# Mutating a minibinder against an archaeal PadR regulator

The target was a PadR family transcriptional regulator from a Candidatus Bathyarchaeota archaeon, possibly a single domain of it: MKKFHNVGVMDGLVRFSVLREIREKFCRSFLDLIIALTLLRSGPITGYRMLTLIYKNFGILVAPSVLYPMLHSMEEKKLIKREKIGKRSGAFYLTDDGRSWVIERLNALTRVLADLERKSRV

The starting design was a 64-residue helical minibinder: MSEKELAAEIDDYLFTMGGSKDPEKRKEAAKEAEKLIKELAKKNPILAEWLKEFYEAVIKENKQ

This is the structural model for those sequences.
Amino acid sequence: MKKFHNVGVMDGLVRFSVLREIREKFCRSFLDLIIALTLLRSGPITGYRMLTLIYKNFGILVAPSVLYPMLHSMEEKKLIKREKIGKRSGAFYLTDDGRSWVIERLNALTRVLADLERKSRV
Amino acid sequence: MSEKELAAEIDDYLFTMGGSKDPEKRKEAAKEAEKLIKELAKKNPILAEWLKEFYEAVIKENKQ
Repeated sequence: MKKFHNVGVMDGLVRFSVLREIREKFCRSFLDLIIALTLLRSGPITGYRMLTLIYKNFGILVAPSVLYPMLHSMEEKKLIKREKIGKRSGAFYLTDDGRSWVIERLNALTRVLADLERKSRV
Repeated sequence: MSEKELAAEIDDYLFTMGGSKDPEKRKEAAKEAEKLIKELAKKNPILAEWLKEFYEAVIKENKQ
């Protein structure tokens, strides 16, 4: 994945063009993975905090009407769990199954991207 | 109420809105979220606007 990370050299221009487009498509297609990665790095967090972290880290405004149903779906699949924190809110964290799930998918995605990059070189 | 405290209460209602199978519970949560998000707008108007479409859609939602 090193070649994809070199896009950061053009960060100021790319934020409004290619990288933004790719991040948007990726987030739309792999929102469950993005959620799990956010929880792996920053959990336990609320869904509200997750909206802001996804924007901060990926530059993508995920609709709350898309995020919250996805959180319920992932909880039903037992990939994440919601527990009350403090007074009035639930924070999400990855279950053991969720941690395994995200690692497995990261590994698969990395191999897919490496294969695509290799095949694009003549 | 601080932005952090508002965020915590809003989040609970948004979670209900996104997952409850009872349309009346979703609508009730959306009406409570609306009140709090309007208060949030005094502190973070951009985020309040981002959240507005969700509760408005749920409030207008009809089972029938």

The site on the target combined a helical face, bearing Tyr48, Leu51, Pro64, Tyr68 and His72, with Arg82 and Phe92 on strands and a loop containing Lys87, Arg88 and Ser89. The binder met it mainly through its first helix (Asp11, Asp12, Leu14, Phe15) and its third (Trp50, Leu51, Phe54).

All structures and binding outcomes here were predicted from modelled interfaces, not measured. Each round mutated the best binder so far, called the parent, and was compared with it.

## 1. Position 5

With aspartate in place of Glu5, predicted binding was reduced. The model could not place the variant reliably, although Glu5 had made no steady contact with the target. The contacts did not explain the result, and the parent was kept.

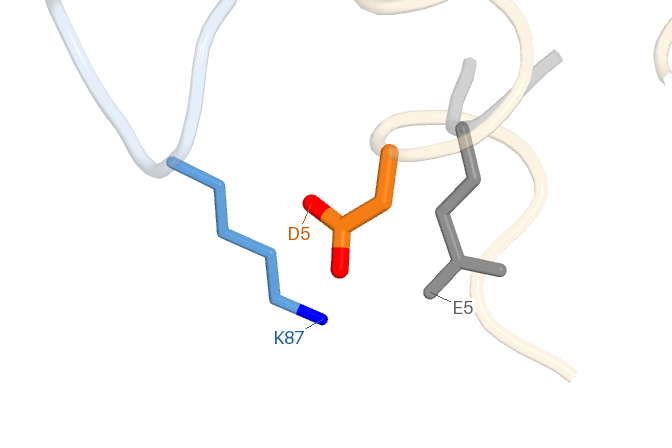
Aspartate in place of Glu5 near target Lys87, with the old side chain gray, the new one orange and target residues blue. Only one of the repeated predictions is pictured each time, with dashes for its possible hydrogen bonds; the description keeps to bonds found in a majority of the models.

## 2. Positions 11 and 50

Leucine in place of Asp11 and methionine in place of Trp50 were disfavored by the calculation and dropped. Asp11 had hydrogen-bonded to the target's Gly47 and Tyr48 backbone and to Tyr68 and Ser89, which a leucine side chain cannot do. Trp50 had covered a hydrophobic patch around target Leu61 and Pro64. No dependable pose emerged, and either mutation could have been responsible.

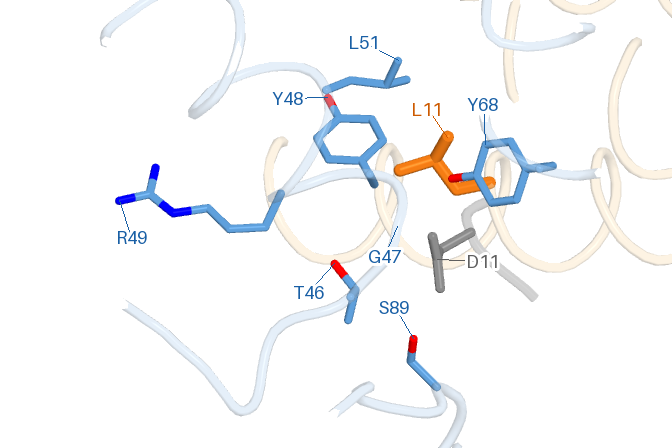
Leucine in place of Asp11, laid onto the parent's pose, near target Gly47, Tyr48, Tyr68 and Ser89.

## 3. Position 18

Serine in place of Gly18 made the design less likely to bind, by the model. Glycine had only grazed target Tyr68, Pro69 and His72, and the variant's placement was too uncertain to reveal a cause. The parent stood.

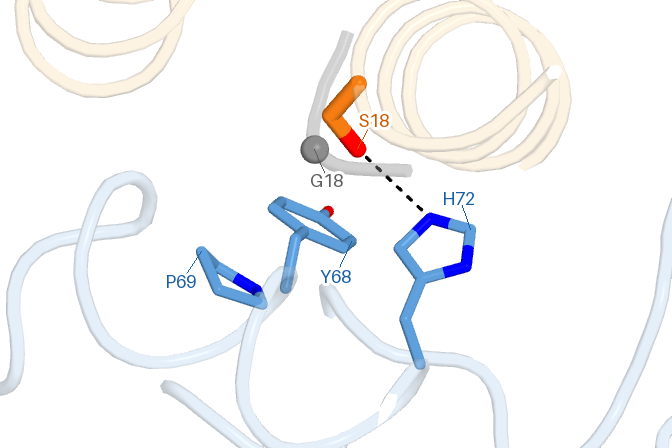
Serine in place of Gly18 beside target Tyr68, Pro69 and His72.

## 4. Positions 11 and 14

With glycine in place of Asp11 and phenylalanine in place of Leu14, the design was expected to be a weaker binder and was discarded. Glycine removed the hydrogen-bonding carboxylate, while phenylalanine added bulk where leucine had touched target Tyr68. Again the pose was unreliable, and the two effects could not be separated.

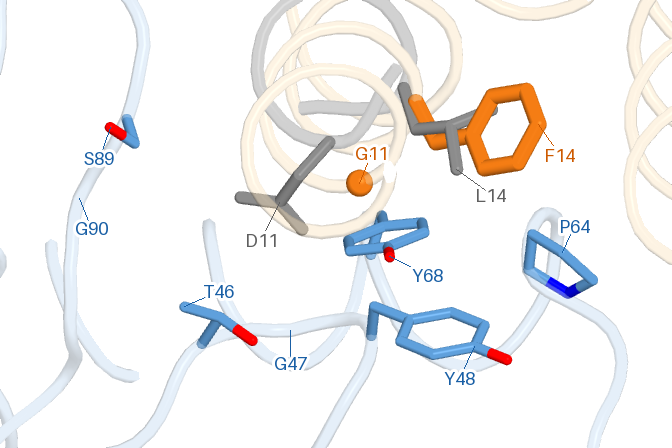
Glycine in place of Asp11 and phenylalanine in place of Leu14, near target Gly47, Tyr48 and Tyr68.

## 5. Position 54

Isoleucine in place of Phe54 was predicted to bind far more tightly, and became the parent. The phenyl ring had rested on target Pro64, Ser65 and Tyr68; isoleucine sat among target Tyr48, Leu51 and Pro64. Binder Phe15 gained contact with target Leu71 and Glu75, although binder Trp50 and Leu51 lost some packing. The compact, branched side chain probably fitted this hydrophobic patch better and let the first helix settle.

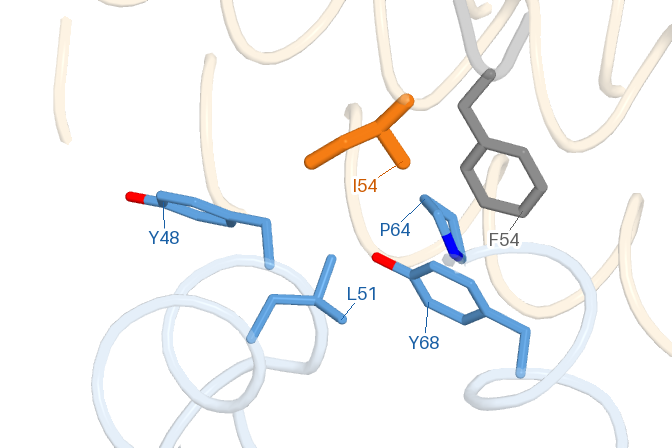
Isoleucine in place of Phe54 among target Tyr48, Leu51, Pro64 and Tyr68, with the old binder laid onto the new pose.

## 6. Position 18

Serine in place of Gly18, tried on the new parent, left predicted binding essentially unchanged. Serine now touched target Tyr68, as did binder Asp11, but this brought no evident benefit and the mutation was not kept.

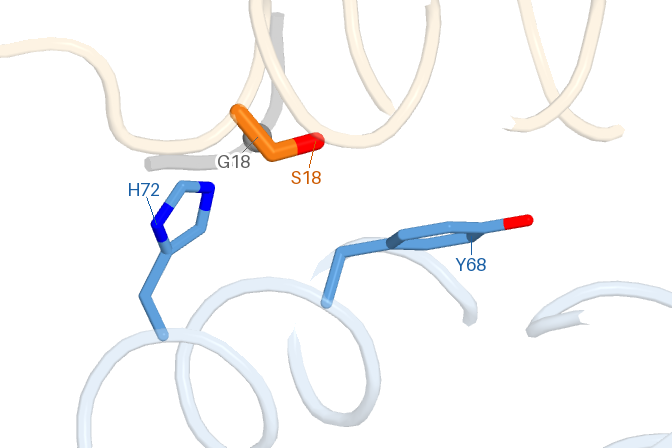
Serine in place of Gly18 beside target Tyr68 and His72.

## 7. Position 14

Isoleucine in place of Leu14 was favored by the calculation and carried forward. Both isomers lay against target Tyr68, and binder Asp11 now packed against that ring too. Branching nearer the backbone may have given a better fit around the tyrosine.

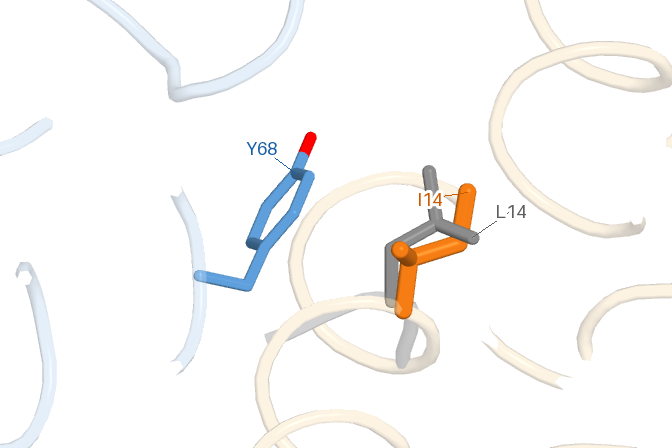
Isoleucine in place of Leu14 against target Tyr68.

## 8. Positions 12 and 13

Glutamate in place of Asp12 and asparagine in place of Tyr13 improved predicted binding, and both entered the parent. The longer acid kept the salt bridge to target Arg82 and reached the backbone of target Gly90 with a hydrogen bond. Neither residue at position 13 touched the target steadily. The new bond may have helped, but neither mutation was tested alone.

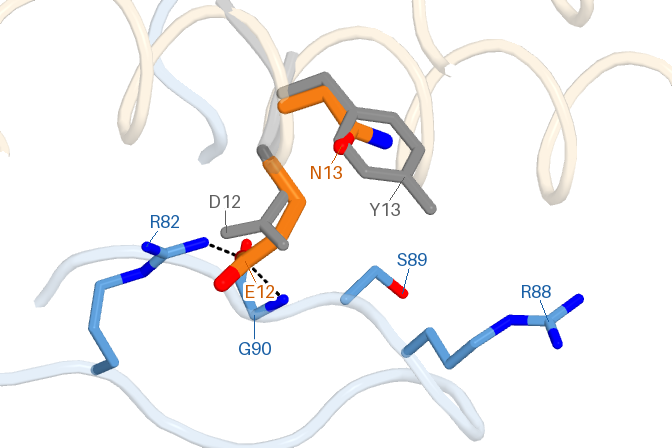
Glutamate in place of Asp12 and asparagine in place of Tyr13, near target Arg82, Arg88, Ser89 and Gly90.

## 9. Positions 14 and 57

With tryptophan in place of Ile14 and tyrosine in place of Ala57, the design was much less likely to bind, by the model. Tryptophan spread beyond target Tyr68 to Tyr48, Leu51 and Pro64, while position 57 traded target Pro64 for Ala63. The binder shifted, and its Glu12 lost the bond to target Gly90. The larger rings probably made their contacts at the expense of the overall fit. Neither was retained.

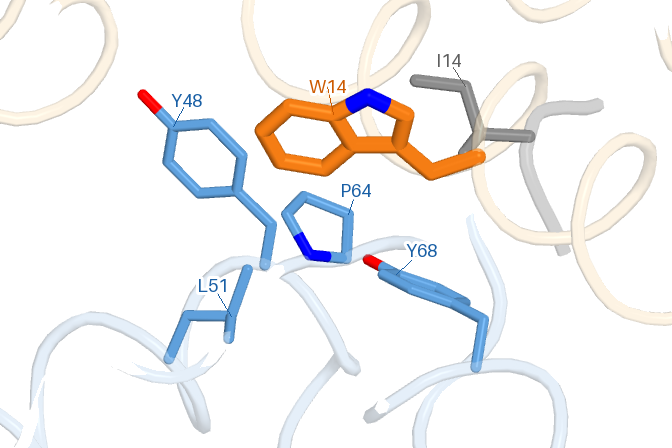
Tryptophan in place of Ile14 among target Tyr48, Leu51, Pro64 and Tyr68.

## 10. Positions 11 and 15

Glutamate in place of Asp11 and tyrosine in place of Phe15 were strongly disfavored by the calculation, so the parent remained. Glutamate preserved aspartate's hydrogen bonds, and tyrosine added one to target Glu75. However, binder Ala7 left target Tyr48, and binder Glu12 lost target Ser89 and Gly90. One or both larger side chains may have unsettled the first helix.

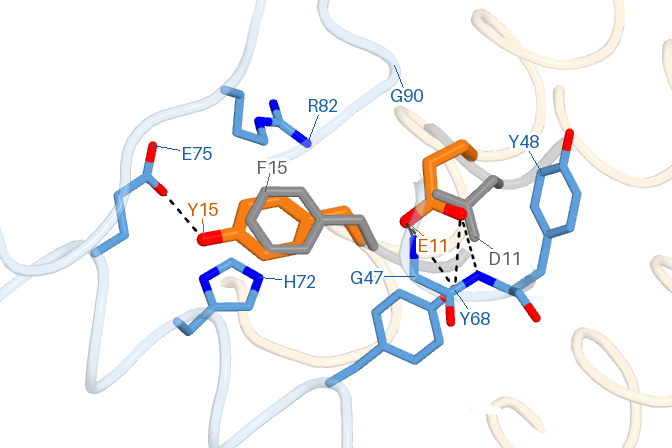
Glutamate in place of Asp11 and tyrosine in place of Phe15, near target Tyr48, Tyr68, His72 and Glu75.

## 11. Positions 7 and 9

Glutamate in place of Ala7 and tryptophan in place of Glu9 gave a design predicted to bind more weakly, which was set aside. Glu7 formed a salt bridge with target Arg49, but Trp9 lost the contact Glu9 had made with target Arg88. The pose moved, and binder Glu12 parted from target Arg82, so the new salt bridge came with the loss of an old one.

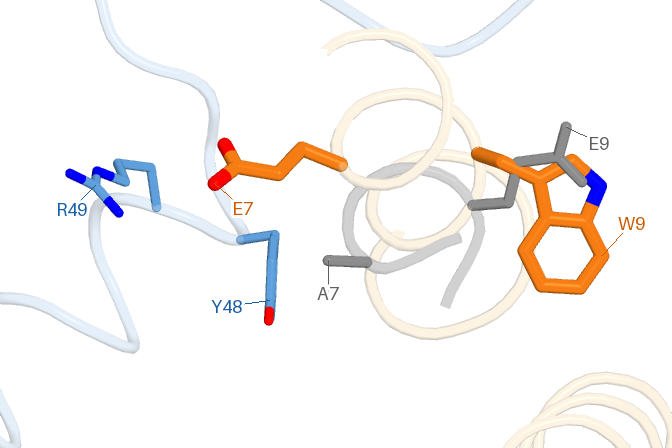
Glutamate in place of Ala7 and tryptophan in place of Glu9, with target Tyr48 and Arg49, the old binder laid onto the new pose.

## 12. Position 14

Lysine in place of Ile14 sharply reduced predicted binding and was rejected. The model found no convincing arrangement for the complex. A flexible, charged side chain was probably a poor substitute for hydrophobic packing against target Tyr68.

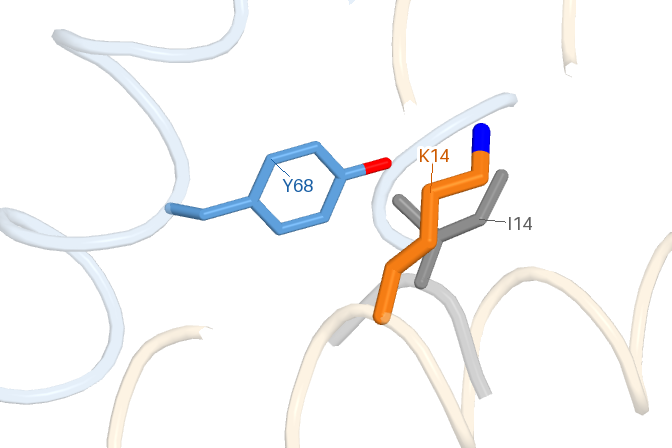
Lysine in place of Ile14 beside target Tyr68.

## 13. Positions 12 and 18

With glycine in place of Glu12 and serine in place of Gly18, the design was expected to be a stronger binder, and became the parent. Glycine gave up the interactions with target Arg82 and Gly90, but binder Glu9 now hydrogen-bonded to the backbone of target Lys87 and Arg88. Ser18 hydrogen-bonded to target His72. Serine alone had not helped earlier parents, so clearing space for the target's loop may have mattered, although glycine was never tested separately.

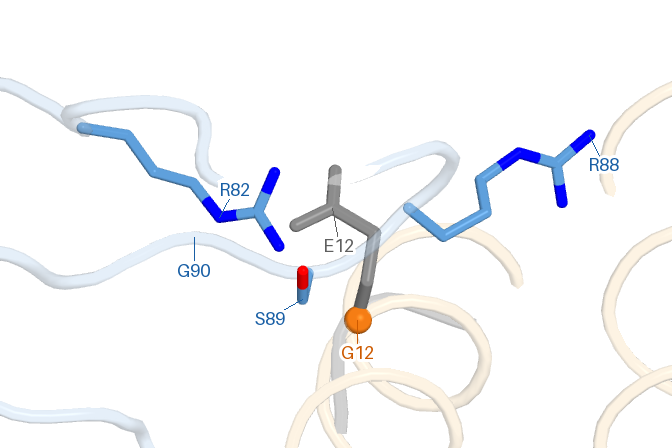
Glycine in place of Glu12 near target Arg82, Arg88, Ser89 and Gly90.

## 14. Positions 9 and 14

Tyrosine in place of Glu9 and leucine in place of Ile14 were predicted to weaken binding greatly, and neither was kept. Tyrosine touched target Arg88 but lost glutamate's hydrogen bonds along the loop, and binder Asn13 and Thr16 let go of that arginine. Leucine still met target Tyr68, but it had been the less favored isomer in round 7, so both mutations may have contributed.

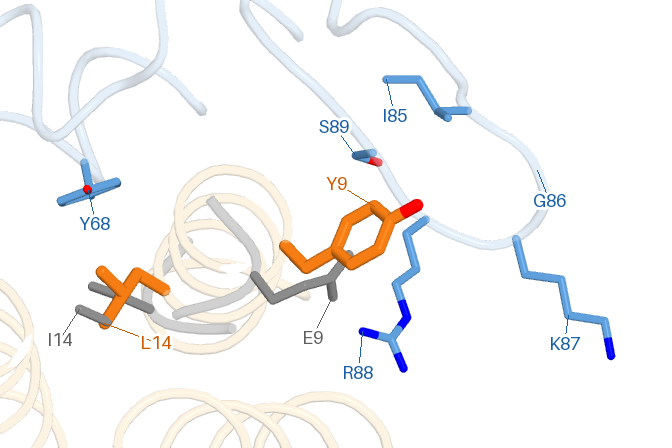
Tyrosine in place of Glu9 and leucine in place of Ile14, near target Tyr68, Lys87, Arg88 and Ser89.

## 15. Position 15

Tyrosine in place of Phe15 made no appreciable difference to predicted binding, and phenylalanine stayed. The ring kept its neighbors, target Tyr68, Leu71, His72, Arg82 and Phe92, and added hydrogen bonds to target His72 and Glu75. These may only have repaid the cost of taking a hydroxyl out of water.

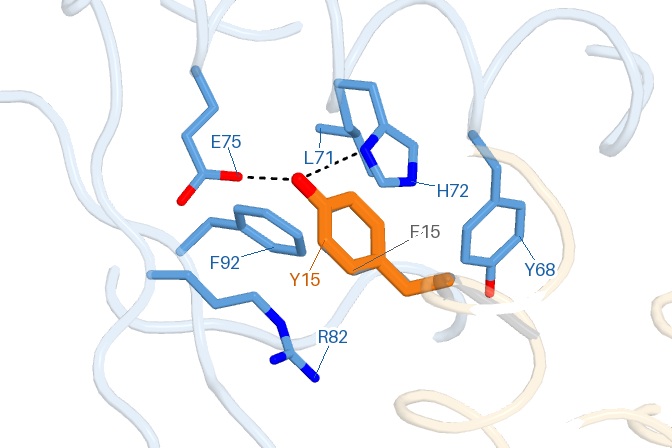
Tyrosine in place of Phe15 among target Tyr68, Leu71, His72, Glu75, Arg82 and Phe92.

## 16. Positions 51 and 58

Tyrosine in place of Leu51 and isoleucine in place of Val58 made binding far less likely, by the model, and were dropped. Tyr51 still met target Tyr48, but Ile58 only brushed target Pro64, where valine had packed. Binder Ile54 also lost target Leu51. Despite a new salt bridge between binder Lys21 and target Glu76, the added bulk seemed to loosen the hydrophobic contact.

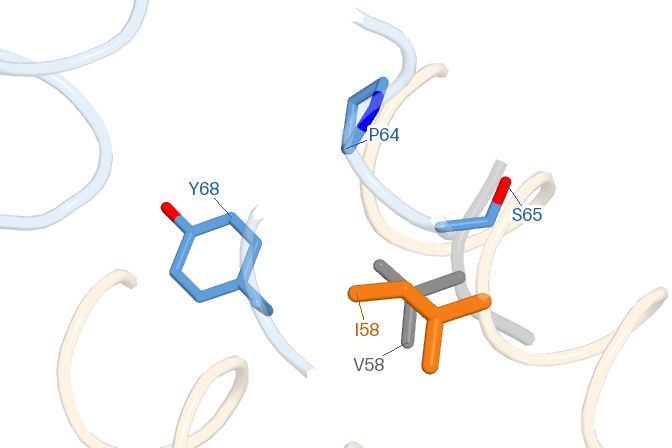
Isoleucine in place of Val58 near target Pro64, Ser65 and Tyr68.

## 17. Positions 11 and 28

With glutamate in place of Asp11 and glutamine in place of Glu28, the design was expected to be a much weaker binder, and the parent was retained. Glu11 again kept aspartate's hydrogen bonds, but neutral Gln28, in the second helix, lost the salt bridge to target Arg88. Binder Glu9 also lost bonds to target Lys87 and Ser89. Glu11 was shared with round 10, which cast suspicion on its extra length without isolating it.

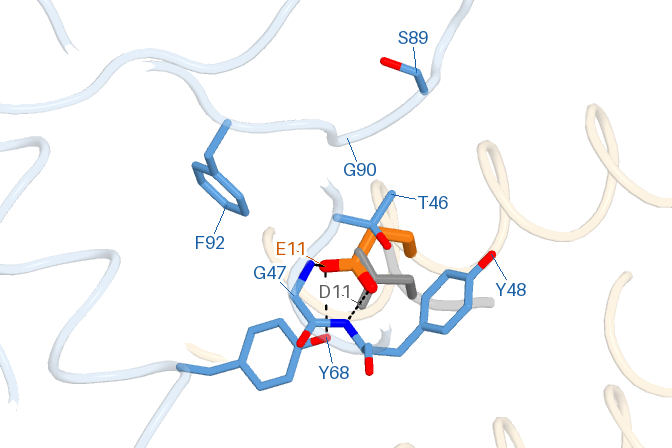
Glutamate in place of Asp11 near target Thr46, Gly47, Tyr48, Tyr68 and Gly90.

## What this target wants from a binder

The best design came from round 13: MSEKELAAEIDGNIFTMSGSKDPEKRKEAAKEAEKLIKELAKKNPILAEWLKEIYEAVIKENKQ

It differed from the start by Gly12, Asn13, Ile14, Ser18 and Ile54. Its interface was modelled with confidence, and it was predicted to bind far more tightly than the starting design.

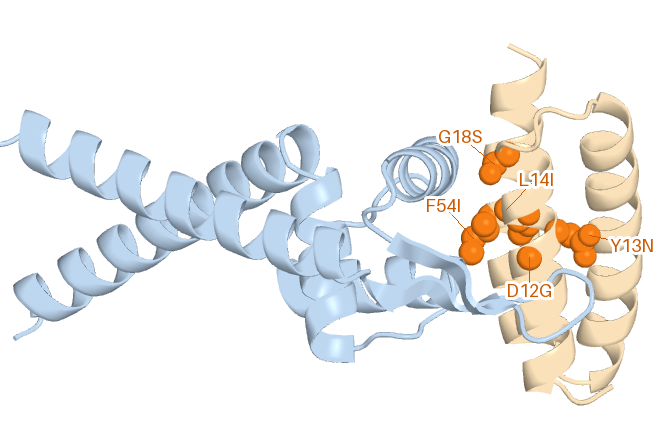
The final complex, with the target pale blue, the binder pale orange and side chains that differ from the start as orange spheres.

The predictions favored compact, branched hydrophobic side chains on the helical face: binder Ile54 among target Tyr48, Leu51, Pro64 and Tyr68, and binder Ile14 against Tyr68. These had the clearest support, since each was introduced alone. At binder position 15, phenylalanine and tyrosine served about equally beside target His72 and Phe92.

The polar side of the site appeared to want a short acid, binder Asp11, at the target's Gly47 and Tyr48 backbone. Every variant replacing it was disfavored, though each carried a second mutation. Binder Glu9, Asn13, Thr16 and Glu28 held the loop around target Arg88, with glycine at position 12 apparently leaving room, while binder Ser18 bonded to target His72.

The predictions argued against lysine at position 14 and, less directly, against aromatic rings at positions 9 and 14 or extra bulk around positions 51, 57 and 58. An added hydrogen bond or salt bridge was no guarantee of better predicted binding, especially when existing contacts were lost elsewhere.